# Substitutions in a minibinder against bacterial glutathione peroxidase

The binder covers a patch of bacterial glutathione peroxidase where loops bearing cysteine, tryptophan and several glutamines meet helices that present proline and aromatic side chains.

Target sequence: MTIFAVDIHALSGGPAEMDRYRGHVVLVVNVASRCGLTPQYAGLQRLADTYADRGLVVLGVPCNQFASQEPGSAAEIEEFCQASYGVTFPLTEKVDVNGPGRHPLYRALVGDGPDIQWNFEKFVVGPDGAVAARFAPQTDPQDEELVAVIEKLLPSGHPATAPDRTEDGPLSRG

Starting binder, 79 residues: GLRKYIMGYSPYPKAGKKQPMLEVEVEAPLEVIEKISKIQMKVDFKDEKKLKRTIREIEKLAKKNGVKVKIKVKTVKMQ

Predicted complex (target, then binder):
Amino acid sequence: MTIFAVDIHALSGGPAEMDRYRGHVVLVVNVASRCGLTPQYAGLQRLADTYADRGLVVLGVPCNQFASQEPGSAAEIEEFCQASYGVTFPLTEKVDVNGPGRHPLYRALVGDGPDIQWNFEKFVVGPDGAVAARFAPQTDPQDEELVAVIEKLLPSGHPATAPDRTEDGPLSRG
Amino acid sequence: GLRKYIMGYSPYPKAGKKQPMLEVEVEAPLEVIEKISKIQMKVDFKDEKKLKRTIREIEKLAKKNGVKVKIKVKTVKMQ
């Protein structure tokens, strides 16, 4: 099962419609508001802005499993992300990423690999749904190796199909 | 404007185990918060000298920027 077939809600409510991301590169990051790494939201937003028209989707996944650092309601999380960091990329509902309650999204991402280490662990998922790379929580969103993987998976400047970049919709170029 | 941040970081998390965490509470501009975060990521609870140095670096940065900081070491359980 790829992440594109997973049922998960958007933070704002309603289905996240993951199948819209087929054909895009997706950077999936588990996130929290009270973490030493929370300032990485700024770098994640820069990636989203830089690569939106080339087919990158940044997807934030709120998770409260690491030291209870995401305790808020959906509304509180949404307000914090917008007000403190100007986040415009999509966020899912809050889910578990480890343990017996692990959401199918993280079952697909992790497979038989190690558990998520901390907030802000990163998965680069290619247009076919294969997990191309996994980066530790400490890896800056502007890290050269992370950016290089994203660049390699994106079309050579212009994807064959291109949805618009300003919402949670599919980003295949037309 | 100044925003209040509560930032906790643990360098050695293991699921289902209690781990030490460095928690920083500070009201500061985002630029200062980003710098504190980079220092906080260097924390090493297995090296007392490095732990104390990390705390001192955060305190010095806060003082240089005219902001107050509260720093504590906590024990937390990872899921």

The binder's first strand pairs with the backbone of target Arg34 and Gly36, its first helix lies over target Pro39, and its tail reaches target Gln65. All structures and binding outcomes here are computed, not measured. Each trial modifies the parent, the best design so far.

## Trial 1

The substitution is glutamine 79 to tyrosine. This terminal glutamine rests against target Gln65, sharing a backbone hydrogen bond. The variant is predicted to be a far better binder and becomes the parent. Tyr79 loses that bond but touches target Gln65 and Asn98 and hydrogen-bonds to Asp115, suggesting that the ring usefully bridges these loops.

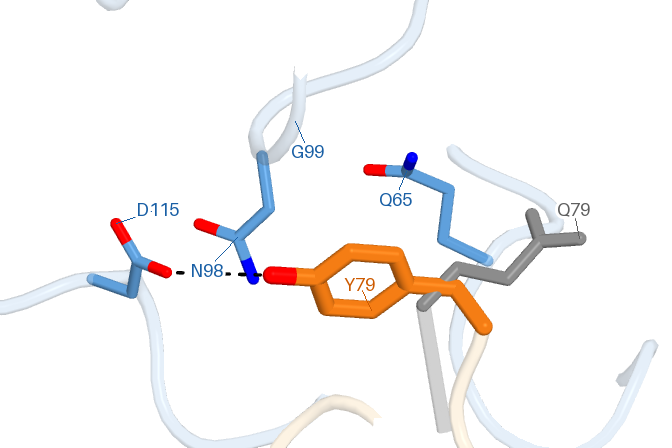
Glutamine 79 (gray) to tyrosine (orange), with target Gln65, Asn98 and Asp115 in blue. Here and below, any dashes link polar atoms that lie close in one sampled model; the description keeps to bonds found in a majority of the models.

## Trial 2

Leucine 30 to proline alters a helix residue lying against target Tyr85. Predicted binding worsens. The proline only grazes target Ser84, so it probably sacrifices a hydrophobic contact and may strain the helix.

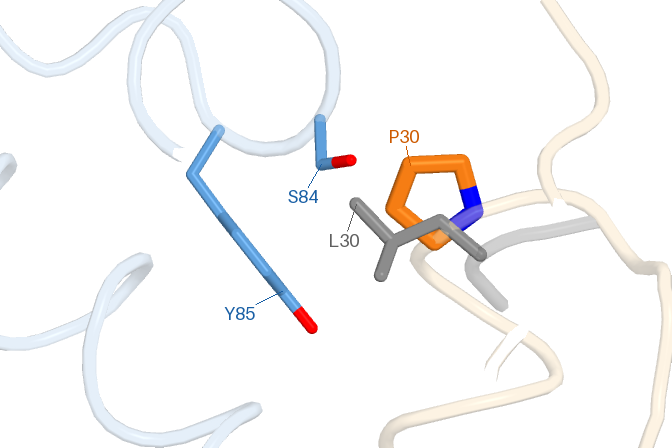
Leucine 30 to proline, with target Ser84 and Tyr85.

## Trial 3

Tyrosine 9 to isoleucine replaces a first-strand residue that touches target Leu37 and hydrogen-bonds to Gln138. The modelled grip is about as firm as that of the parent, which stays. Ile9 keeps only the Leu37 contact, so the hydrogen bond seems dispensable. Elsewhere, binder Tyr79 gains a backbone bond to target Gln65, while binder Pro13 leaves target Gln117.

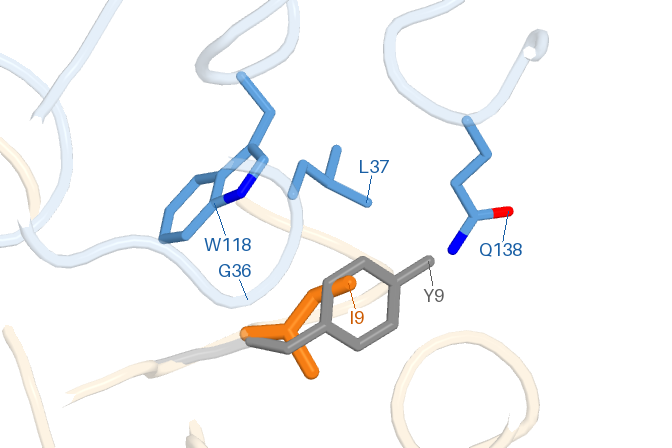
Tyrosine 9 to isoleucine, with target Leu37, Trp118 and Gln138.

## Trial 4

Tyrosine 5 to tryptophan enlarges a first-strand ring that meets target Phe80 and Tyr85. The variant is expected to lose affinity. Trp5 keeps both neighbours and adds target Ser84, so the contacts do not explain the loss.

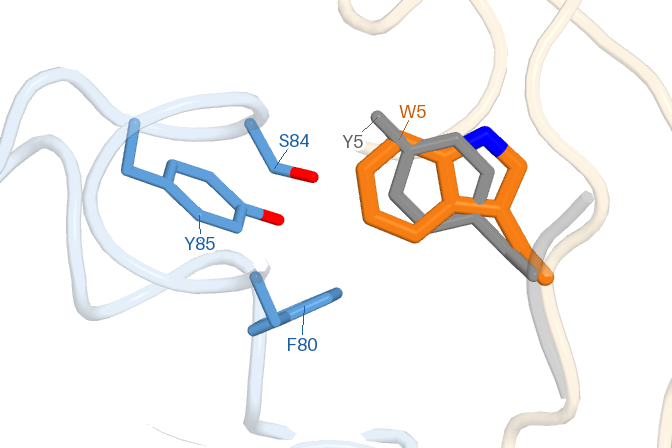
Tyrosine 5 to tryptophan, with target Phe80, Ser84 and Tyr85.

## Trial 5

Methionine 7 to glutamate comes with serine 37 to methionine. Binder Met7 covers target Cys35, Gly36 and Pro39; binder Ser37, on the helix, touches Pro39 and hydrogen-bonds to the Gly36 backbone. Together the substitutions make a far poorer predicted binder, with no reliable placement on the target. A buried charge or added bulk could be responsible.

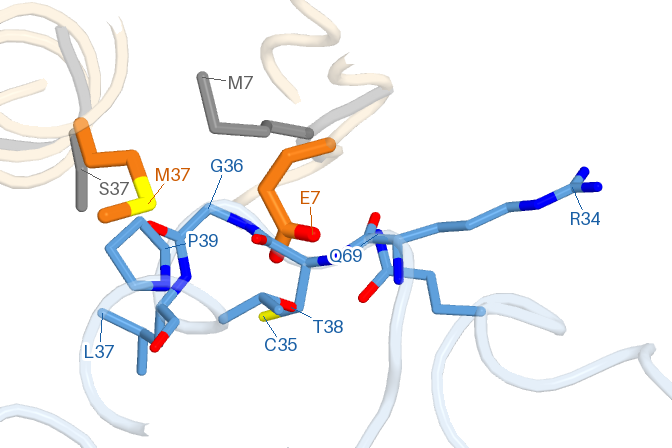
Methionine 7 to glutamate and serine 37 to methionine, overlaid on the parent's pose beside target Cys35, Gly36 and Pro39.

## Trial 6

Isoleucine 6 to valine accompanies glycine 8 to tyrosine. The isoleucine skims target Ser33, Arg34 and Cys35, while the glycine's backbone hydrogen-bonds to target Arg34, Gly36 and Gln69. Computed binding worsens sharply, and the bound arrangement is uncertain. A ring may obstruct the close backbone pairing, although neither substitution is tested alone.

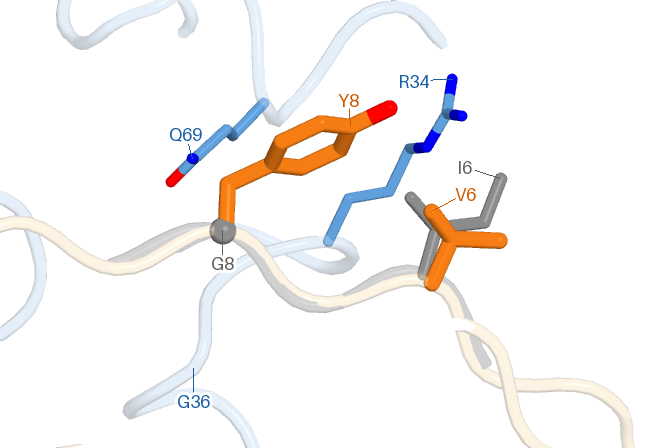
Isoleucine 6 to valine and glycine 8 to tyrosine, with target Arg34, Gly36 and Gln69.

## Trial 7

Arginine 3 to lysine is paired with tyrosine 79 to leucine. The loop arginine forms a salt bridge with target Glu79 and hydrogen-bonds to Ser84; the tyrosine engages target Gln65, Asn98 and Asp115. The variant is predicted to grip far less firmly. Lys3 merely brushes target Ala83 and Ser84, and Leu79 retains only Gln65. Either loss could matter, and a new contact between binder Ile33 and target Pro39 apparently cannot compensate.

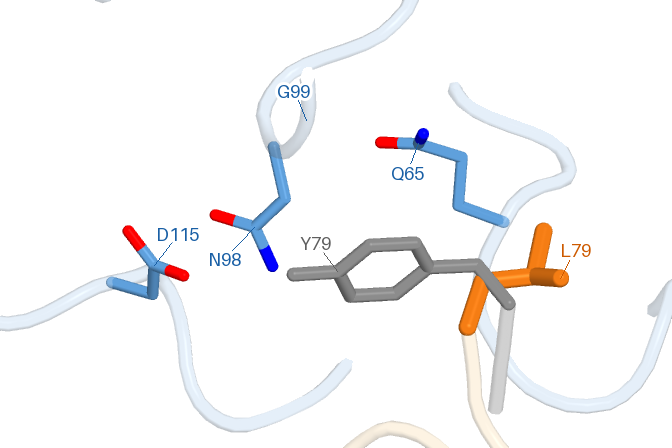
Tyrosine 79 to leucine, with target Gln65, Asn98 and Asp115.

## Trial 8

Tyrosine 79 to lysine changes only the residue spanning target Gln65, Asn98 and Asp115. Predicted affinity falls steeply. Lysine could in principle pair with Asp115, yet it only grazes Gln65, suggesting that a flexible chain cannot replace the ring's broad face.

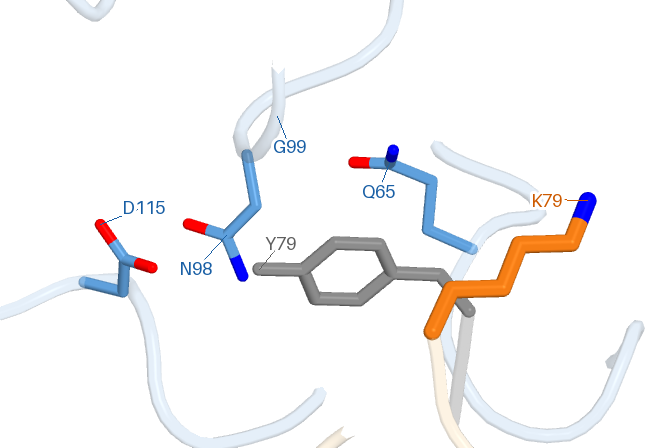
Tyrosine 79 to lysine, with target Gln65, Asn98 and Asp115.

## Trial 9

Methionine 7 to histidine swaps the side chain covering target Cys35, Gly36 and Pro39. Relative to the parent, the modelled binder is far poorer. His7 touches target Arg34, Cys35 and Gly36 and hydrogen-bonds to the Cys35 backbone, and binder Arg3 gains a bond to the target's Ser84 backbone. However, His7 misses Pro39 and binder Gly8 loses its bond to Arg34, which probably outweighs those gains.

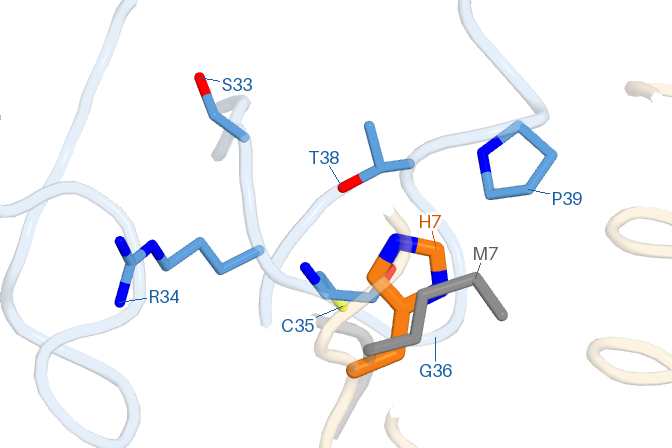
Methionine 7 to histidine, with target Arg34, Cys35, Gly36 and Pro39.

## Trial 10

Glutamate 34 to aspartate shortens a helix residue in light contact with target Pro39 and Ala42. Predicted binding improves, and this variant becomes the parent. Binder Asp34 only brushes Pro39, and binder Met7 loses target Cys35, so the contacts leave the gain unexplained.

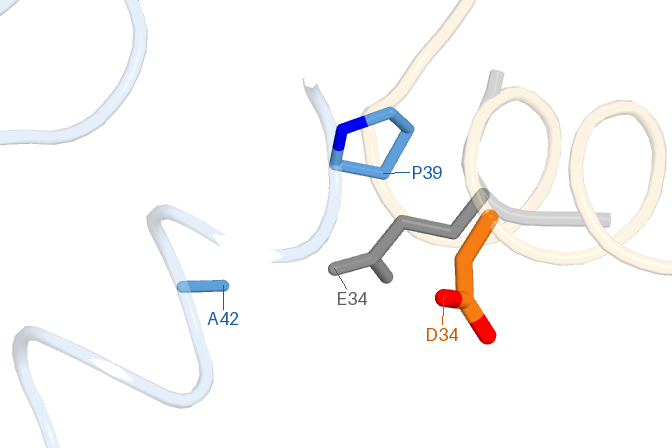
Glutamate 34 to aspartate, with target Pro39 and Ala42.

## Trial 11

Glutamine 40 to asparagine trims a helix residue that just reaches target Gly36. The computed grip is far weaker, with no dependable bound structure. So faint a contact hardly explains this; the glutamine may support the binder's own shape.

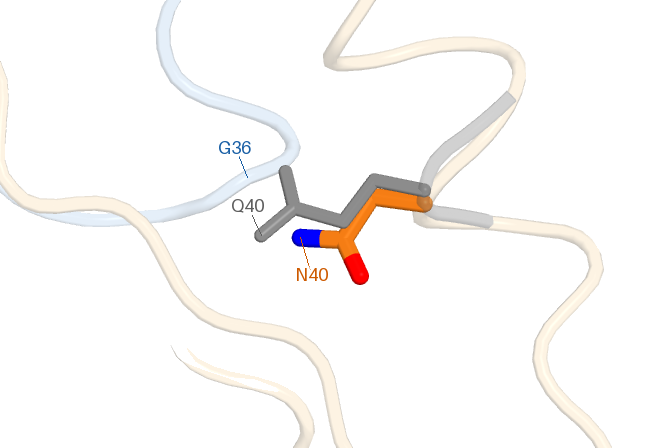
Glutamine 40 to asparagine, with target Gly36.

## Trial 12

Tyrosine 9 to phenylalanine joins serine 37 to proline. The tyrosine touches target Leu37 and Trp118 and hydrogen-bonds to Gln138; the serine bonds to target Gly36 beside Pro39. The variant is expected to lose much of its affinity, and its placement is unresolved. Both hydroxyls disappear and proline may distort the helix, but these effects are not separated.

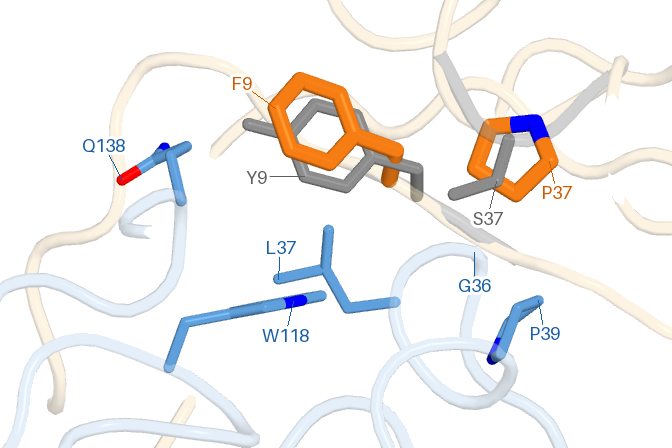
Tyrosine 9 to phenylalanine and serine 37 to proline, with target Gly36, Leu37, Pro39 and Gln138.

## Trial 13

Glutamine 40 to valine puts a branched side chain where glutamine skims target Gly36. This makes a far poorer predicted binder, without a trustworthy docking geometry. Since polar asparagine and nonpolar valine fare alike, glutamine's reach may matter, or its greater tendency to form a helix.

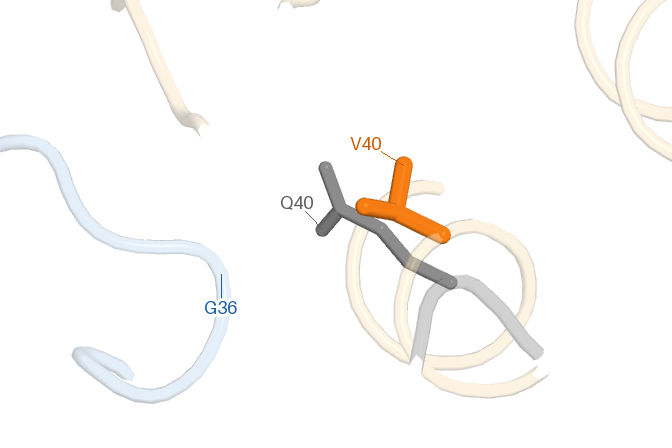
Glutamine 40 to valine, with target Gly36.

## Trial 14

Isoleucine 6 to asparagine comes with tyrosine 9 to glutamate. The isoleucine lightly meets target Ser33 through Cys35, and the tyrosine contacts target Leu37, Trp118 and Gln138. Modelled binding worsens greatly, and no convincing complex emerges. Charge beside hydrophobic Leu37 or a destabilized binder strand could each contribute.

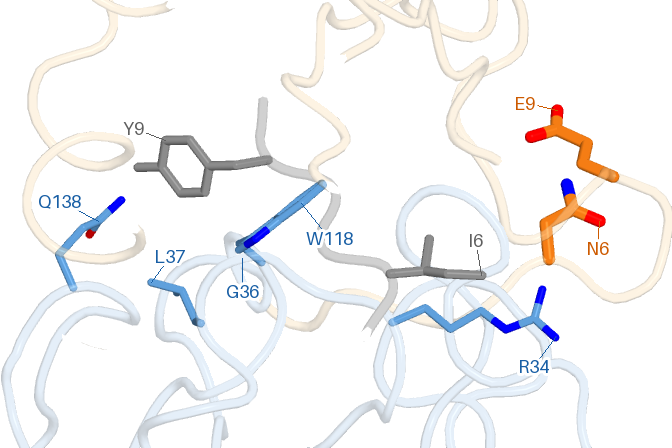
Isoleucine 6 to asparagine and tyrosine 9 to glutamate, overlaid on the parent's pose beside target Arg34, Leu37 and Trp118.

## Trial 15

Tyrosine 9 to leucine replaces the ring contacting target Leu37, Trp118 and Gln138. The variant is predicted to hold on about as firmly, and the parent stays. Leu9 touches only Leu37, and binder Tyr5 loses target Ser84. As with isoleucine, hydrophobic contact with Leu37 appears sufficient.

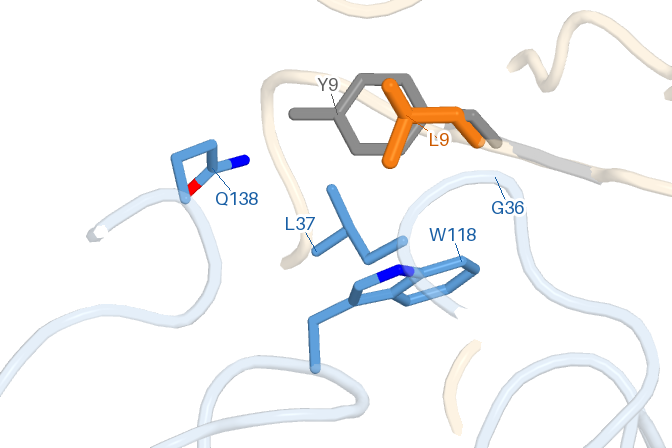
Tyrosine 9 to leucine, with target Leu37, Trp118 and Gln138.

## Trial 16

Arginine 3 to glutamate accompanies valine 76 to isoleucine. The arginine engages target Glu79 and Ser84; the valine, on the third strand, meets target Ala67. Expected affinity drops. Glu3 keeps a hydrogen bond to Ser84 but loses the salt bridge. Ile76 adds target Trp118, while binder Met7 and Met78 gain target Cys35 and Phe66 respectively. Charge reversal near Glu79 is a plausible cause, though not isolated.

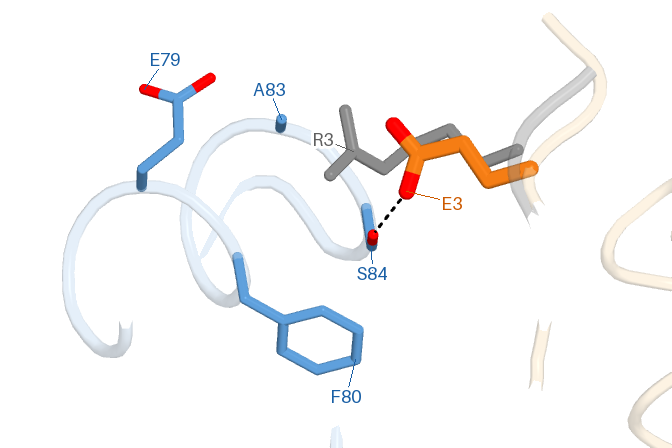
Arginine 3 to glutamate, with target Glu79 and Ser84.

## Trial 17

Isoleucine 33 to valine is combined with valine 69 to alanine. The helix isoleucine grazes target Pro39 and Tyr85; the loop valine has no consistent target contact. The pair makes a better predicted binder and is carried forward. Contacts at both positions are unchanged, but binder Met7 regains target Cys35. Subtle repacking may be involved, and neither substitution can be credited alone.

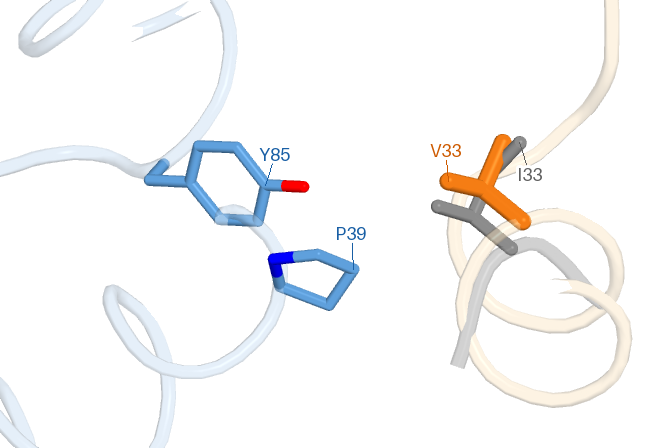
Isoleucine 33 to valine, with target Pro39 and Tyr85.

## Trial 18

Tyrosine 5 to tryptophan returns in the new parent, where the tyrosine meets target Phe80, Ser84 and Tyr85. Computed binding worsens. Trp5 keeps the aromatic neighbours but loses Ser84, and binder Arg3 shifts its packing from Ser84 to Phe80. Tryptophan fares worse with or without the Ser84 contact, so its bulk may fit less well.

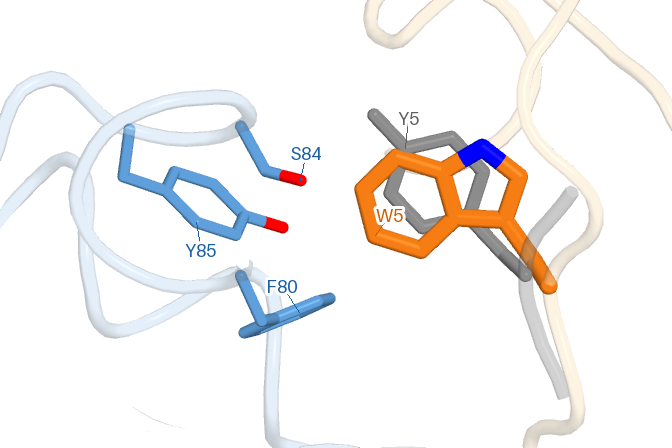
Tyrosine 5 to tryptophan, with target Phe80, Ser84 and Tyr85.

## The final design and what the target favors

The best design comes from trial 17 and is predicted to bind far better than the start, with a confidently modelled interface. It carries isoleucine 33 to valine, glutamate 34 to aspartate, valine 69 to alanine and glutamine 79 to tyrosine.

Final sequence: GLRKYIMGYSPYPKAGKKQPMLEVEVEAPLEVVDKISKIQMKVDFKDEKKLKRTIREIEKLAKKNGVKAKIKVKTVKMY

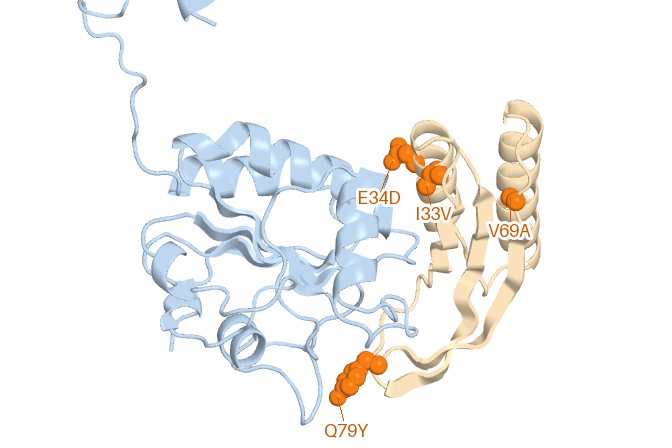
The final complex, with the target pale blue, the binder pale orange and substituted side chains as orange spheres.

At the centre, the predictions favor a close fit to the target loop around Gly36. Binder Gly8 supplies backbone pairing, Met7 a flexible nonpolar cover and Ser37 a small hydrogen-bonding group, although Gly8 and Ser37 are only changed in pairs. Binder position 9 accepts tyrosine, leucine or isoleucine against target Leu37.

Around this centre, they favor binder Arg3 opposite target Glu79, and binder Tyr5 and Leu30 against target Tyr85. Binder position 79 does best as tyrosine, which in the final model touches target Gln65, Phe66 and Asn98 without the earlier Asp115 bond. Binder Asp34, Gln40 and the Val33 and Ala69 pair are preferred for less evident reasons.

The predictions argue against proline in the binder's first helix, tryptophan at 5, histidine at 7, shorter side chains at 40 and lysine at 79. Paired substitutions also caution, less conclusively, against bulk at 8 or 37 and negative charge at 3, 7 or 9.